# Mutating a helical minibinder against peptide deformylase

The surface covered by this binder was mostly loop, bordered by short stretches of helix and strand, with acidic side chains scattered among aliphatic and aromatic ones. It belonged to peptide deformylase, the enzyme that removes the formyl group from newly made bacterial proteins. Every structure and outcome here was computed, with no binding measurement behind it.

Target sequence: MKIYKLGEEVLREKAEPVAEVTDEIRKLTDDMFEAMIAADGVGLAGPQVGRPIRLFVVIADDNVRRVFINPQIIATSEELSDYDEGCLSIPGVWESIKRPAKVTVQALNENGKPFTLEADGLLARVIQHEYDHLDGILFIDRGDSEFAEKTKEQFKKREERAVKKHAEKEAKERSIAAKIAAKGAKKTAKENP

Starting binder: SEAEAMLRELRRRLREFRRLLREVEGSERLRRYYEPKRAMWRRMVEEMEELVEHPETIEREELRRRLQRAMMKIQTSIILIRVAIRDLNQ

The two are predicted to dock like this:
């Protein structure tokens, strides 16, 4: 499962509600947990896996696998807290972000059943971070604007460099393959698998 | 001070993380599951140990930033290993 990176359009799309919680949606959330865990994350949202739908998955410090489908944050505390946030879609970048210390969220679980959750600490932080993804908001948008612009520029340059390097590699591989084919042209071009 | 409290907490989390890594080493299933991450974990532990052993060599505000990042990184690893131990050793 691909995790989309800063600069890819799907991360900026406003996610659409999930119409029905199906076996396909449950499989998607299972695959999202696997991708999140493999990448050492504690939260992952639908847009980050190329699905602009309103769901995300979380494992916080209570070790509970949580699925949030069509979530709504219905209350936040006046008290704020600072966390040094990172994102699987912006690898290697961290920024201290101030957000409400507590939230109350309503959502459907993986079985389509409604629930209300009062969260604090890491859980509250991850929920708010993932919730932003559903509206095309990245954590750098809530931090220092100069840092955000530098980060976007760095990832744009990374993408341009990677595209160029991949194209050069493919051209070299095609040239090598053509030289090999030319040397063996008399017999091997249509050989069975 | 705040930095001293963070250092104590990071040391505590490092002890817990090492305990979890020993539990991983004691299970063939967990060893296979986590084989790709073992080198990264060794490097992570080494970096954090250096941080807690030589904090005085780092400017106070930079130390705070490094401690915050280290604590989040190790807590993430602890969370995910605990879930894997629970789910794979059921």
């Amino acid at each position: 499962m691909k995790i989309y990176k800063l600069g890819e359009e799907v991360l900026r799309e406003k996610a659409e509600p999930v119409a029905e919680v199906t076996d396909e949606i449950r499989k998607l959330t299972d695959d999202m947990f696997e991708a999140m865990i493999a990448a050492d994350g504690v939260g992952l949202a639908g847009p980050q896996v190329g699905r602009p739908i309103r769901l995300f998955v979380v494992i916080a410090d209570d070790n509970v696998r949580r699925v949030f489908i069509n979530p709504q944050i219905i209350a936040t505390s006046e008290e704020l807290s600072d966390y040094d946030e990172g994102c699987l879609s912006i690898p290697g970048v961290w920024e201290s972000i101030k957000r409400p210390a507590k939230v109350t969220v309503q959502a459907l679980n993986e079985n389509g059943k409604p629930f209300t959750l009062e969260a604090d600490g890491l859980l509250a932080r991850v929920i708010q971070h993932e919730y932003d993804h559903l509206d095309g908001i990245l954590f750098i948008d809530r931090g220092d604007s100069e840092f955000a612009e530098k980060t976007k520029e760095q990832f744009k340059k990374r993408e341009e460099r990677a595209v160029k390097k991949h194209a050069e590699k493919e051209a070299k591989e095609r040239s090598i393959a053509a030289k090999i084919a030319a040397k063996g042209a008399k017999k091997t071009a249509k050989e069975n698998p | 001070s705040e930095a001293e409290a963070m250092l104590r907490e990071l040391r505590r989390r490092l002890r817990e993380f090492r305990r979890l890594l020993r539990e991983v080493e004691g299970s063939e299933r967990l060893r296979r599951y986590y084989e790709p991450k073992r080198a990264m974990w060794r490097r992570m532990v080494e970096e954090m140990e250096e941080l807690v052993e030589h904090p005085e060599t780092i400017e106070r505000e930079e130390l705070r930033r490094r401690l915050q990042r280290a604590m989040m990184k190790i807590q993430t690893s602890i969370i995910l290993i605990r879930v894997a131990i629970r789910d794979l050793n059921q």

The 90-residue starting binder could not be placed reliably on the target. Each round mutated the best design so far, called the parent, which changed only when a variant beat it.

## Round 1: M72L

Honestly, the M72L mutant looked like a step backward in the prediction. Neither methionine nor leucine at this position in binder helix 3 gave a trustworthy complex, so no contacts could explain the decline.

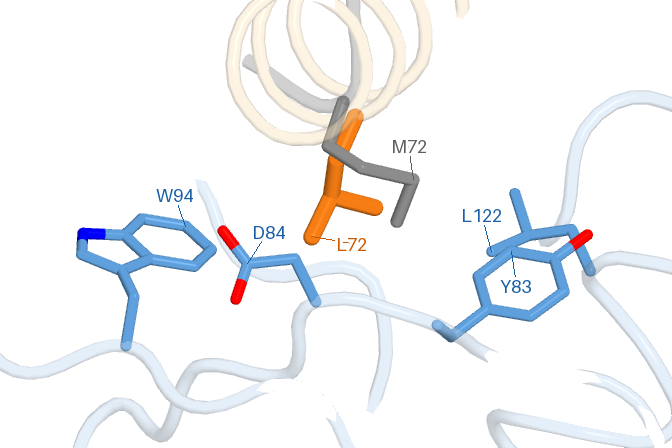
M72L, with the old side chain gray, the new one orange, and target Tyr83, Asp84, Trp94 and Leu122 blue. In every panel, a dashed line is a polar contact in that particular model; the text counts only contacts that most of the models share.

## Round 2: R18Q

In the R18Q variant, the predicted interaction with the target was greatly strengthened. The mutation removed a positive charge from helix 1, and the binder now took up a defined position. Gln18 itself made no consistent contact with the target, so its effect was presumably indirect. R18Q was carried forward.

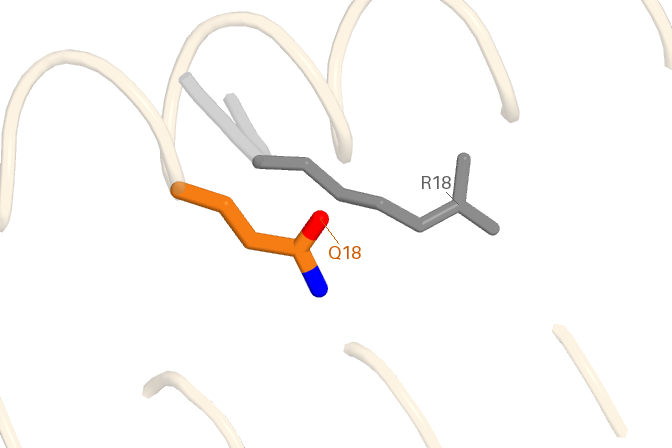
R18Q, with no target residue near enough to be drawn.

## Round 3: R69Y+L80F

With R69Y+L80F, the binder was predicted to hold the target far less firmly. In the parent's helix 3, Arg69 formed a salt bridge with target Asp84 and lay against Trp94, while Leu80 nestled against target Ile37 and Asp40. The variant had no dependable placement. Lost charge pairing or added aromatic bulk could have been responsible.

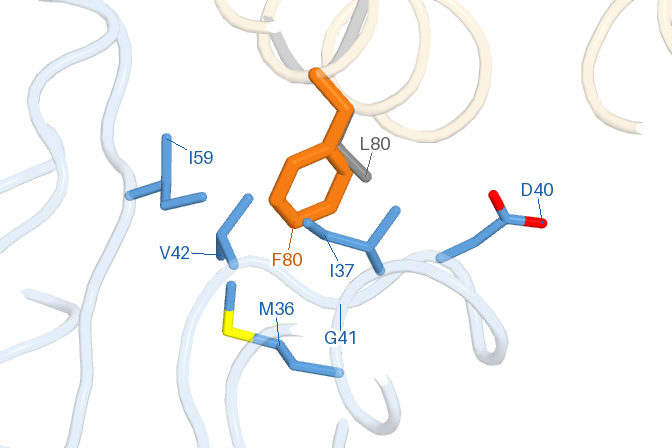
L80F, overlaid on the parent's pose, with target Met36, Ile37, Asp40 and Ile59.

## Round 4: Y33R

The Y33R mutant looked like a major improvement in the model. Tyr33, on binder helix 2, had rested against target Ile37 and Ala38, hydrogen bonding to their backbone and to Asp40. Arg33 only grazed Ile37 and Ala38, so direct contacts did not explain the gain, although a positive charge may have suited this acidic surface. Y33R joined the parent.

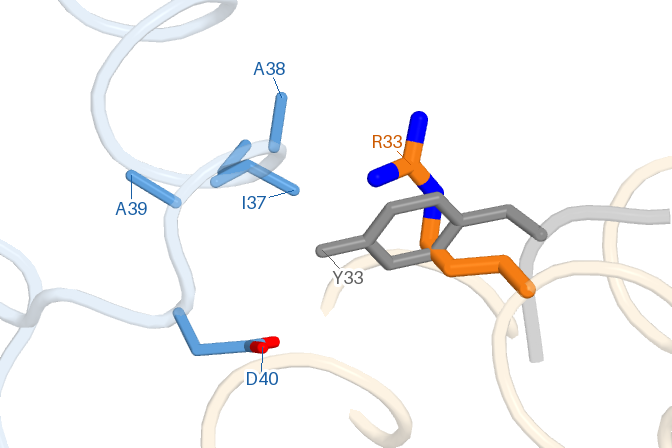
Y33R beside target Ile37, Ala38, Ala39 and Asp40.

## Round 5: M72N+Q75H

In the M72N+Q75H variant, the modelled interaction was strengthened. Binder Met72 had leaned on target Tyr83 and Leu122; Asn72 kept the Tyr83 contact and hydrogen bonded to the backbone of target Asp84, a job well suited to its amide. One helical turn along, His75 sat against target Asp61, which Gln75 had only brushed. Either mutation could have supplied the gain, and both were carried forward.

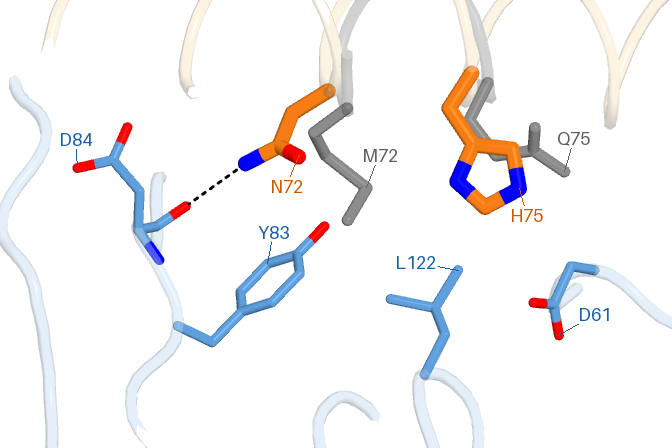
M72N+Q75H with target Asp61, Tyr83, Asp84 and Leu122.

## Round 6: N72W

With N72W, the binder was expected to hold the target less firmly. Tryptophan reached target Trp94 and Leu122 but gave up asparagine's contact with Tyr83 and its hydrogen bond to Asp84. The new hydrophobic packing apparently did not repay that loss.

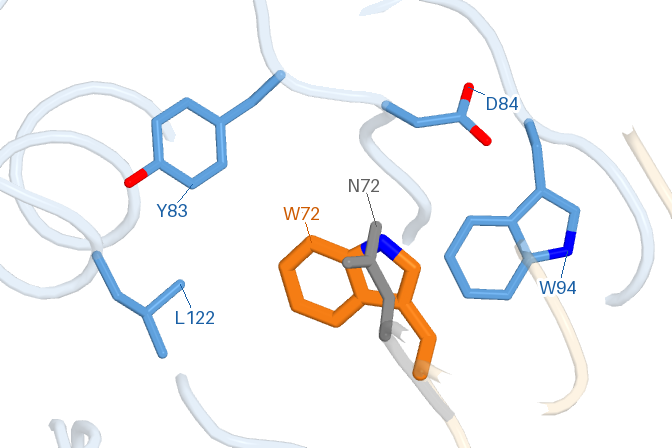
N72W among target Tyr83, Asp84, Trp94 and Leu122.

## Round 7: L80M

The L80M mutant looked like a long step backward in the prediction. Binder Met80 still met target Ile37 but traded Asp40 for Ile59, while binder Thr76 picked up Asp40. Both side chains are hydrophobic, so leucine's branched shape may have fitted better than the longer, more flexible methionine.

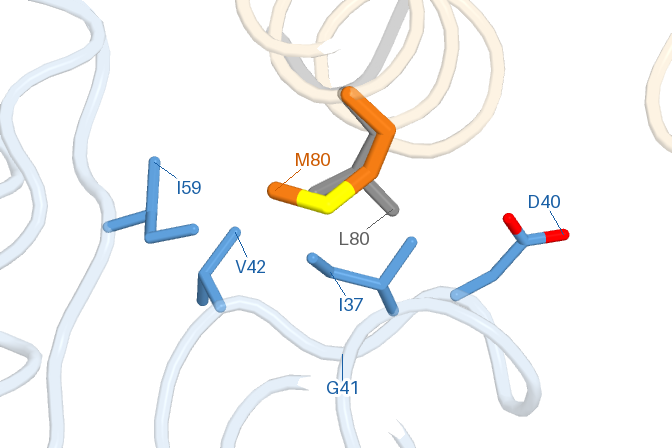
L80M with target Ile37, Asp40, Gly41, Val42 and Ile59.

## Round 8: I79W+R82K

In the I79W+R82K variant, the computed interaction was severely weakened. Binder Ile79, in helix 3, had fitted against target Ile59, Ala60 and Asp61, with a backbone hydrogen bond to Asn63, which binder Arg82 also touched. The variant could not be positioned reliably. Crowding by the large indole ring was plausible, but neither mutation was tested alone.

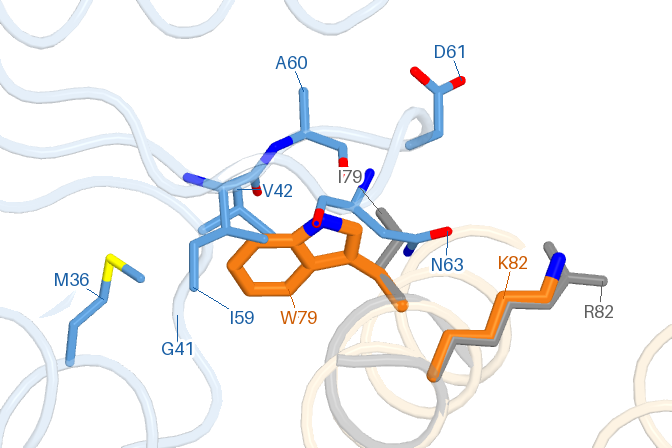
I79W+R82K, overlaid on the parent's pose, with target Val42, Ile59, Ala60, Asp61 and Asn63.

## Round 9: R69K+V83M

With R69K+V83M, the modelled binder held the target much less firmly. Lys69 stayed against target Trp94 but lost the salt bridge to Asp84, despite keeping the charge. Binder Val83 had touched only target Asn63, whereas Met83 also reached Ile59 and Arg65. Lysine may have lacked arginine's reach, though the methionine could also have done harm.

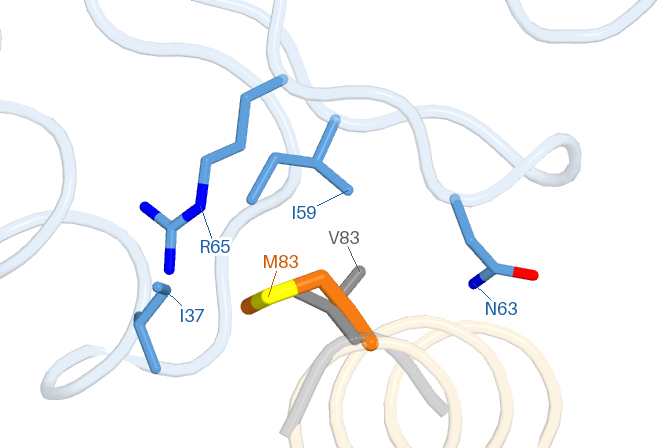
V83M with target Ile37, Ile59, Asn63 and Arg65.

## Round 10: R86Y

Honestly, the R86Y mutant looked like a wash in the prediction. Arg86, near the end of binder helix 3, had lain against target Asn63 and hydrogen bonded to its backbone. Tyr86 made no lasting contact, suggesting that those interactions contributed little. The parent stayed.

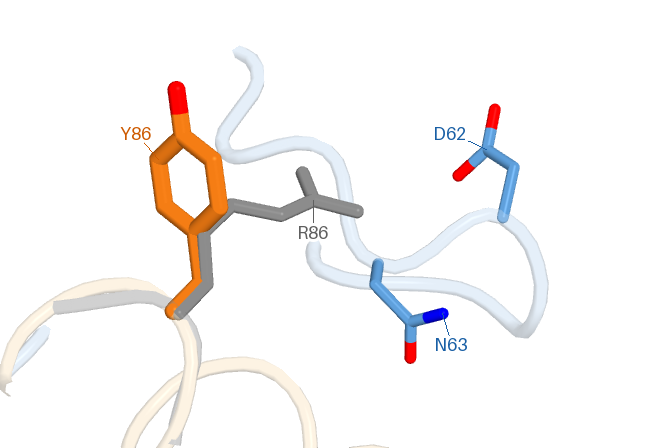
R86Y near target Asp62 and Asn63.

## Round 11: I79M+D87S

In the I79M+D87S variant, the predicted interaction was greatly weakened, and no credible complex emerged. The pair replaced both the branched isoleucine seated on target Ile59, Ala60 and Asp61 and the aspartate that formed a salt bridge with target Arg65. The share of each loss could not be separated.

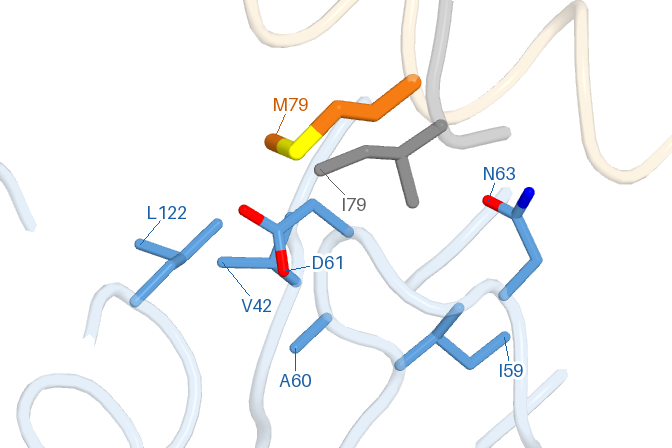
I79M with target Val42, Ile59, Ala60, Asp61, Asn63 and Leu122.

## Round 12: K73Q

With K73Q, the binder was computed to hold the target about as firmly. Lys73 of helix 3 had rested on target Trp94, and the shorter glutamine only skimmed it. Neither that packing nor the charge seemed essential, but without a gain the parent kept lysine.

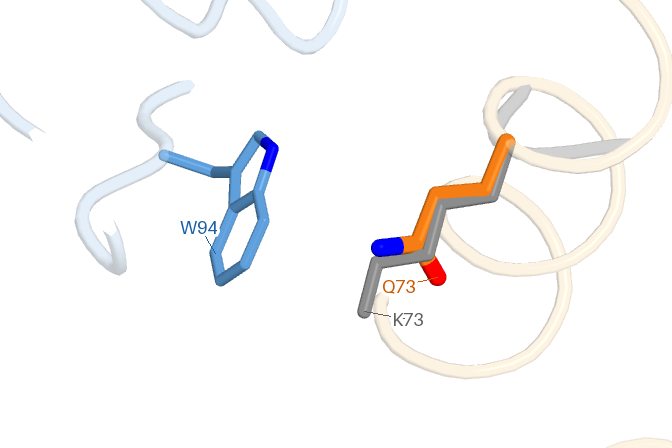
K73Q beside target Trp94.

## Round 13: N72L

The N72L mutant looked like a large setback in the model. Leucine resembles asparagine in size, but its side chain cannot hydrogen bond. It lost target Tyr83 and made only glancing contact with Asp84 and Trp94, suggesting that the amide's bond to the target backbone mattered more than filling space.

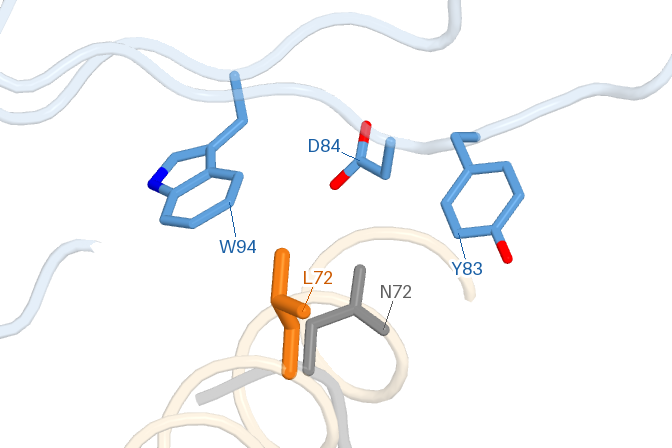
N72L with target Tyr83, Asp84 and Trp94.

## Round 14: D87W

In the D87W variant, the predicted interaction was weakened. Binder Trp87 lay against target Arg65, but the salt bridge was gone. Aromatic rings can associate favorably with arginine, which here seemed only a partial substitute for an opposite charge.

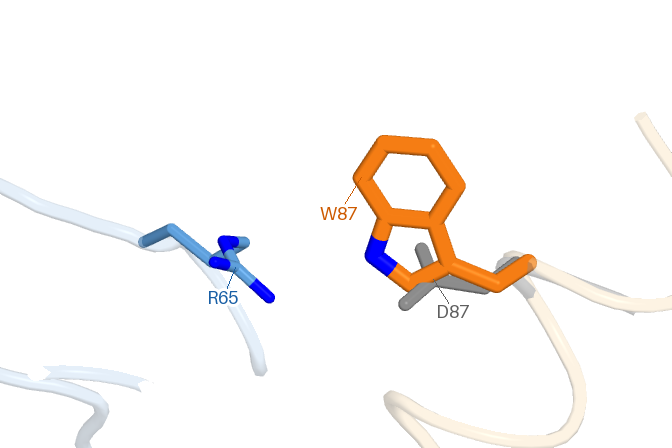
D87W beside target Arg65.

## Round 15: D87I

With D87I, the binder was expected to hold the target far less firmly. Isoleucine lost the salt bridge to target Arg65 and found no persistent contact in its place. That could explain why it cost more than tryptophan, which had at least reached the arginine.

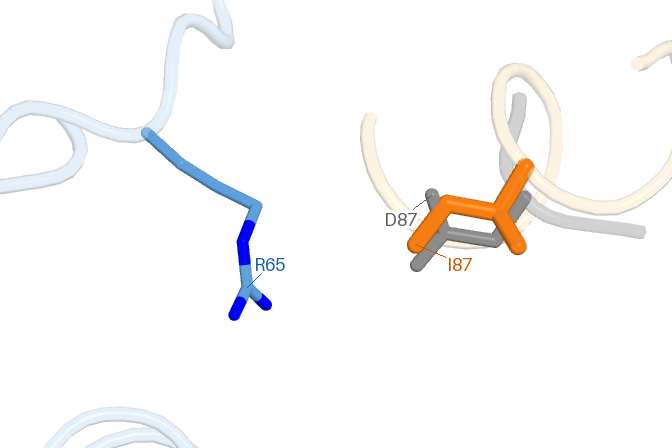
D87I beside target Arg65.

## Round 16: R82V

The R82V mutant looked about even with the parent in the prediction. Binder Val82 touched target Asn63, as arginine had. Elsewhere, binder Leu80 gained target Ile59 and binder Val83 gained target Arg65, while binder His75 left target Asp61. These shifts may have balanced out, and the parent was retained.

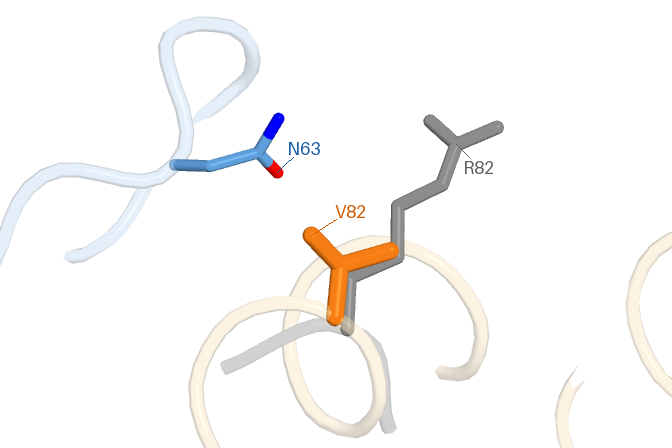
R82V next to target Asn63.

## Round 17: V83Y

In the V83Y variant, the modelled interaction was preserved. The binder's new tyrosine kept valine's contact with target Asn63, added Ile37, Ile59 and Arg65, and hydrogen bonded to Arg65. Binder Ile79 also reached target Val42. However, binder Asp87 lost its salt bridge to Arg65, possibly cancelling those gains. The mutation was not adopted.

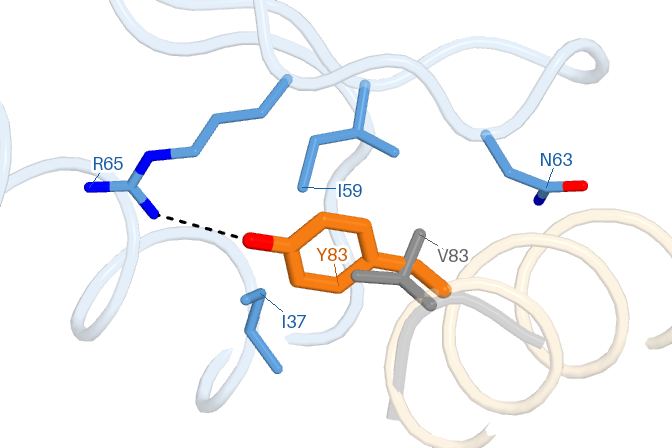
V83Y among target Ile37, Ile59, Asn63 and Arg65.

## Round 18: N72E

With N72E, the binder was predicted to hold the target much less firmly. Glu72 scarcely reached target Tyr83 and lost the hydrogen bond to the Asp84 backbone. A carboxylate cannot donate a hydrogen bond as an amide can, and its charge may also have been repelled by Asp84.

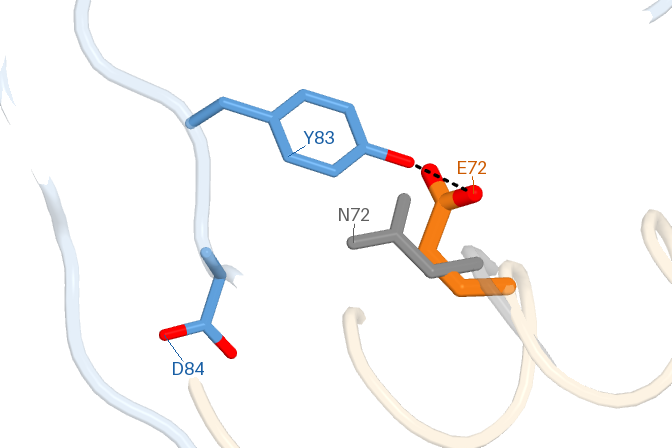
N72E with target Tyr83 and Asp84.

## The resulting design

The best design overall was the one from round 5, carrying R18Q+Y33R+M72N+Q75H. It was predicted to bind far better than the start, with a confidently modelled interface.

Final binder: SEAEAMLRELRRRLREFQRLLREVEGSERLRRRYEPKRAMWRRMVEEMEELVEHPETIEREELRRRLQRAMNKIHTSIILIRVAIRDLNQ

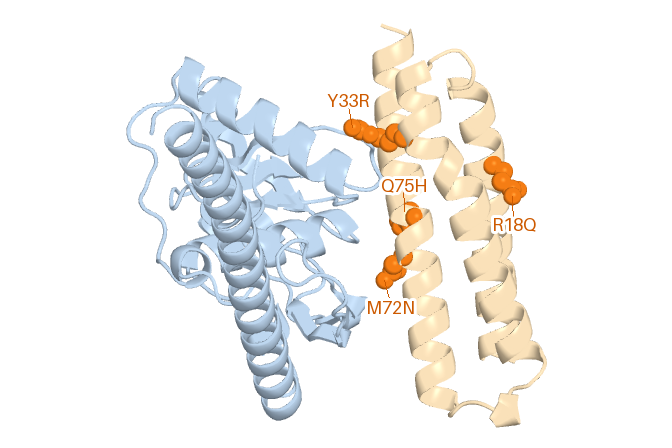
The whole final complex, with the target pale blue, the binder pale orange, and side chains that differ from the start as orange spheres.

## What this target wanted from a binder

The predictions favored an interface carried by binder helix 3. At one end, they favored Arg69, pairing with target Asp84 and resting on Trp94, and a small amide at position 72 to reach the Asp84 backbone. In the middle, they favored branched aliphatic side chains: Ile79 against target Ile59, Ala60 and Asp61, and Leu80 against target Ile37 and Asp40. At the far end, they favored the acidic Asp87 opposite target Arg65. The evidence for Arg69 and Ile79, as for His75 against target Asp61, came only from paired mutations.

On helix 2, the preferred design offered positive charge, with Arg33 settled against target Ile37 and binder Lys37 forming a salt bridge with target Asp40. Gln18 helped from outside the interface, while binder positions 73, 82, 83 and 86 each tolerated a substitution without benefit.

The predictions argued against hydrophobic or acidic residues at binder position 72, methionine at 80, hydrophobic residues at 87 and, less certainly, aromatic bulk at 79 or 80. Extra packing brought no predicted gain when it came at the price of a salt bridge.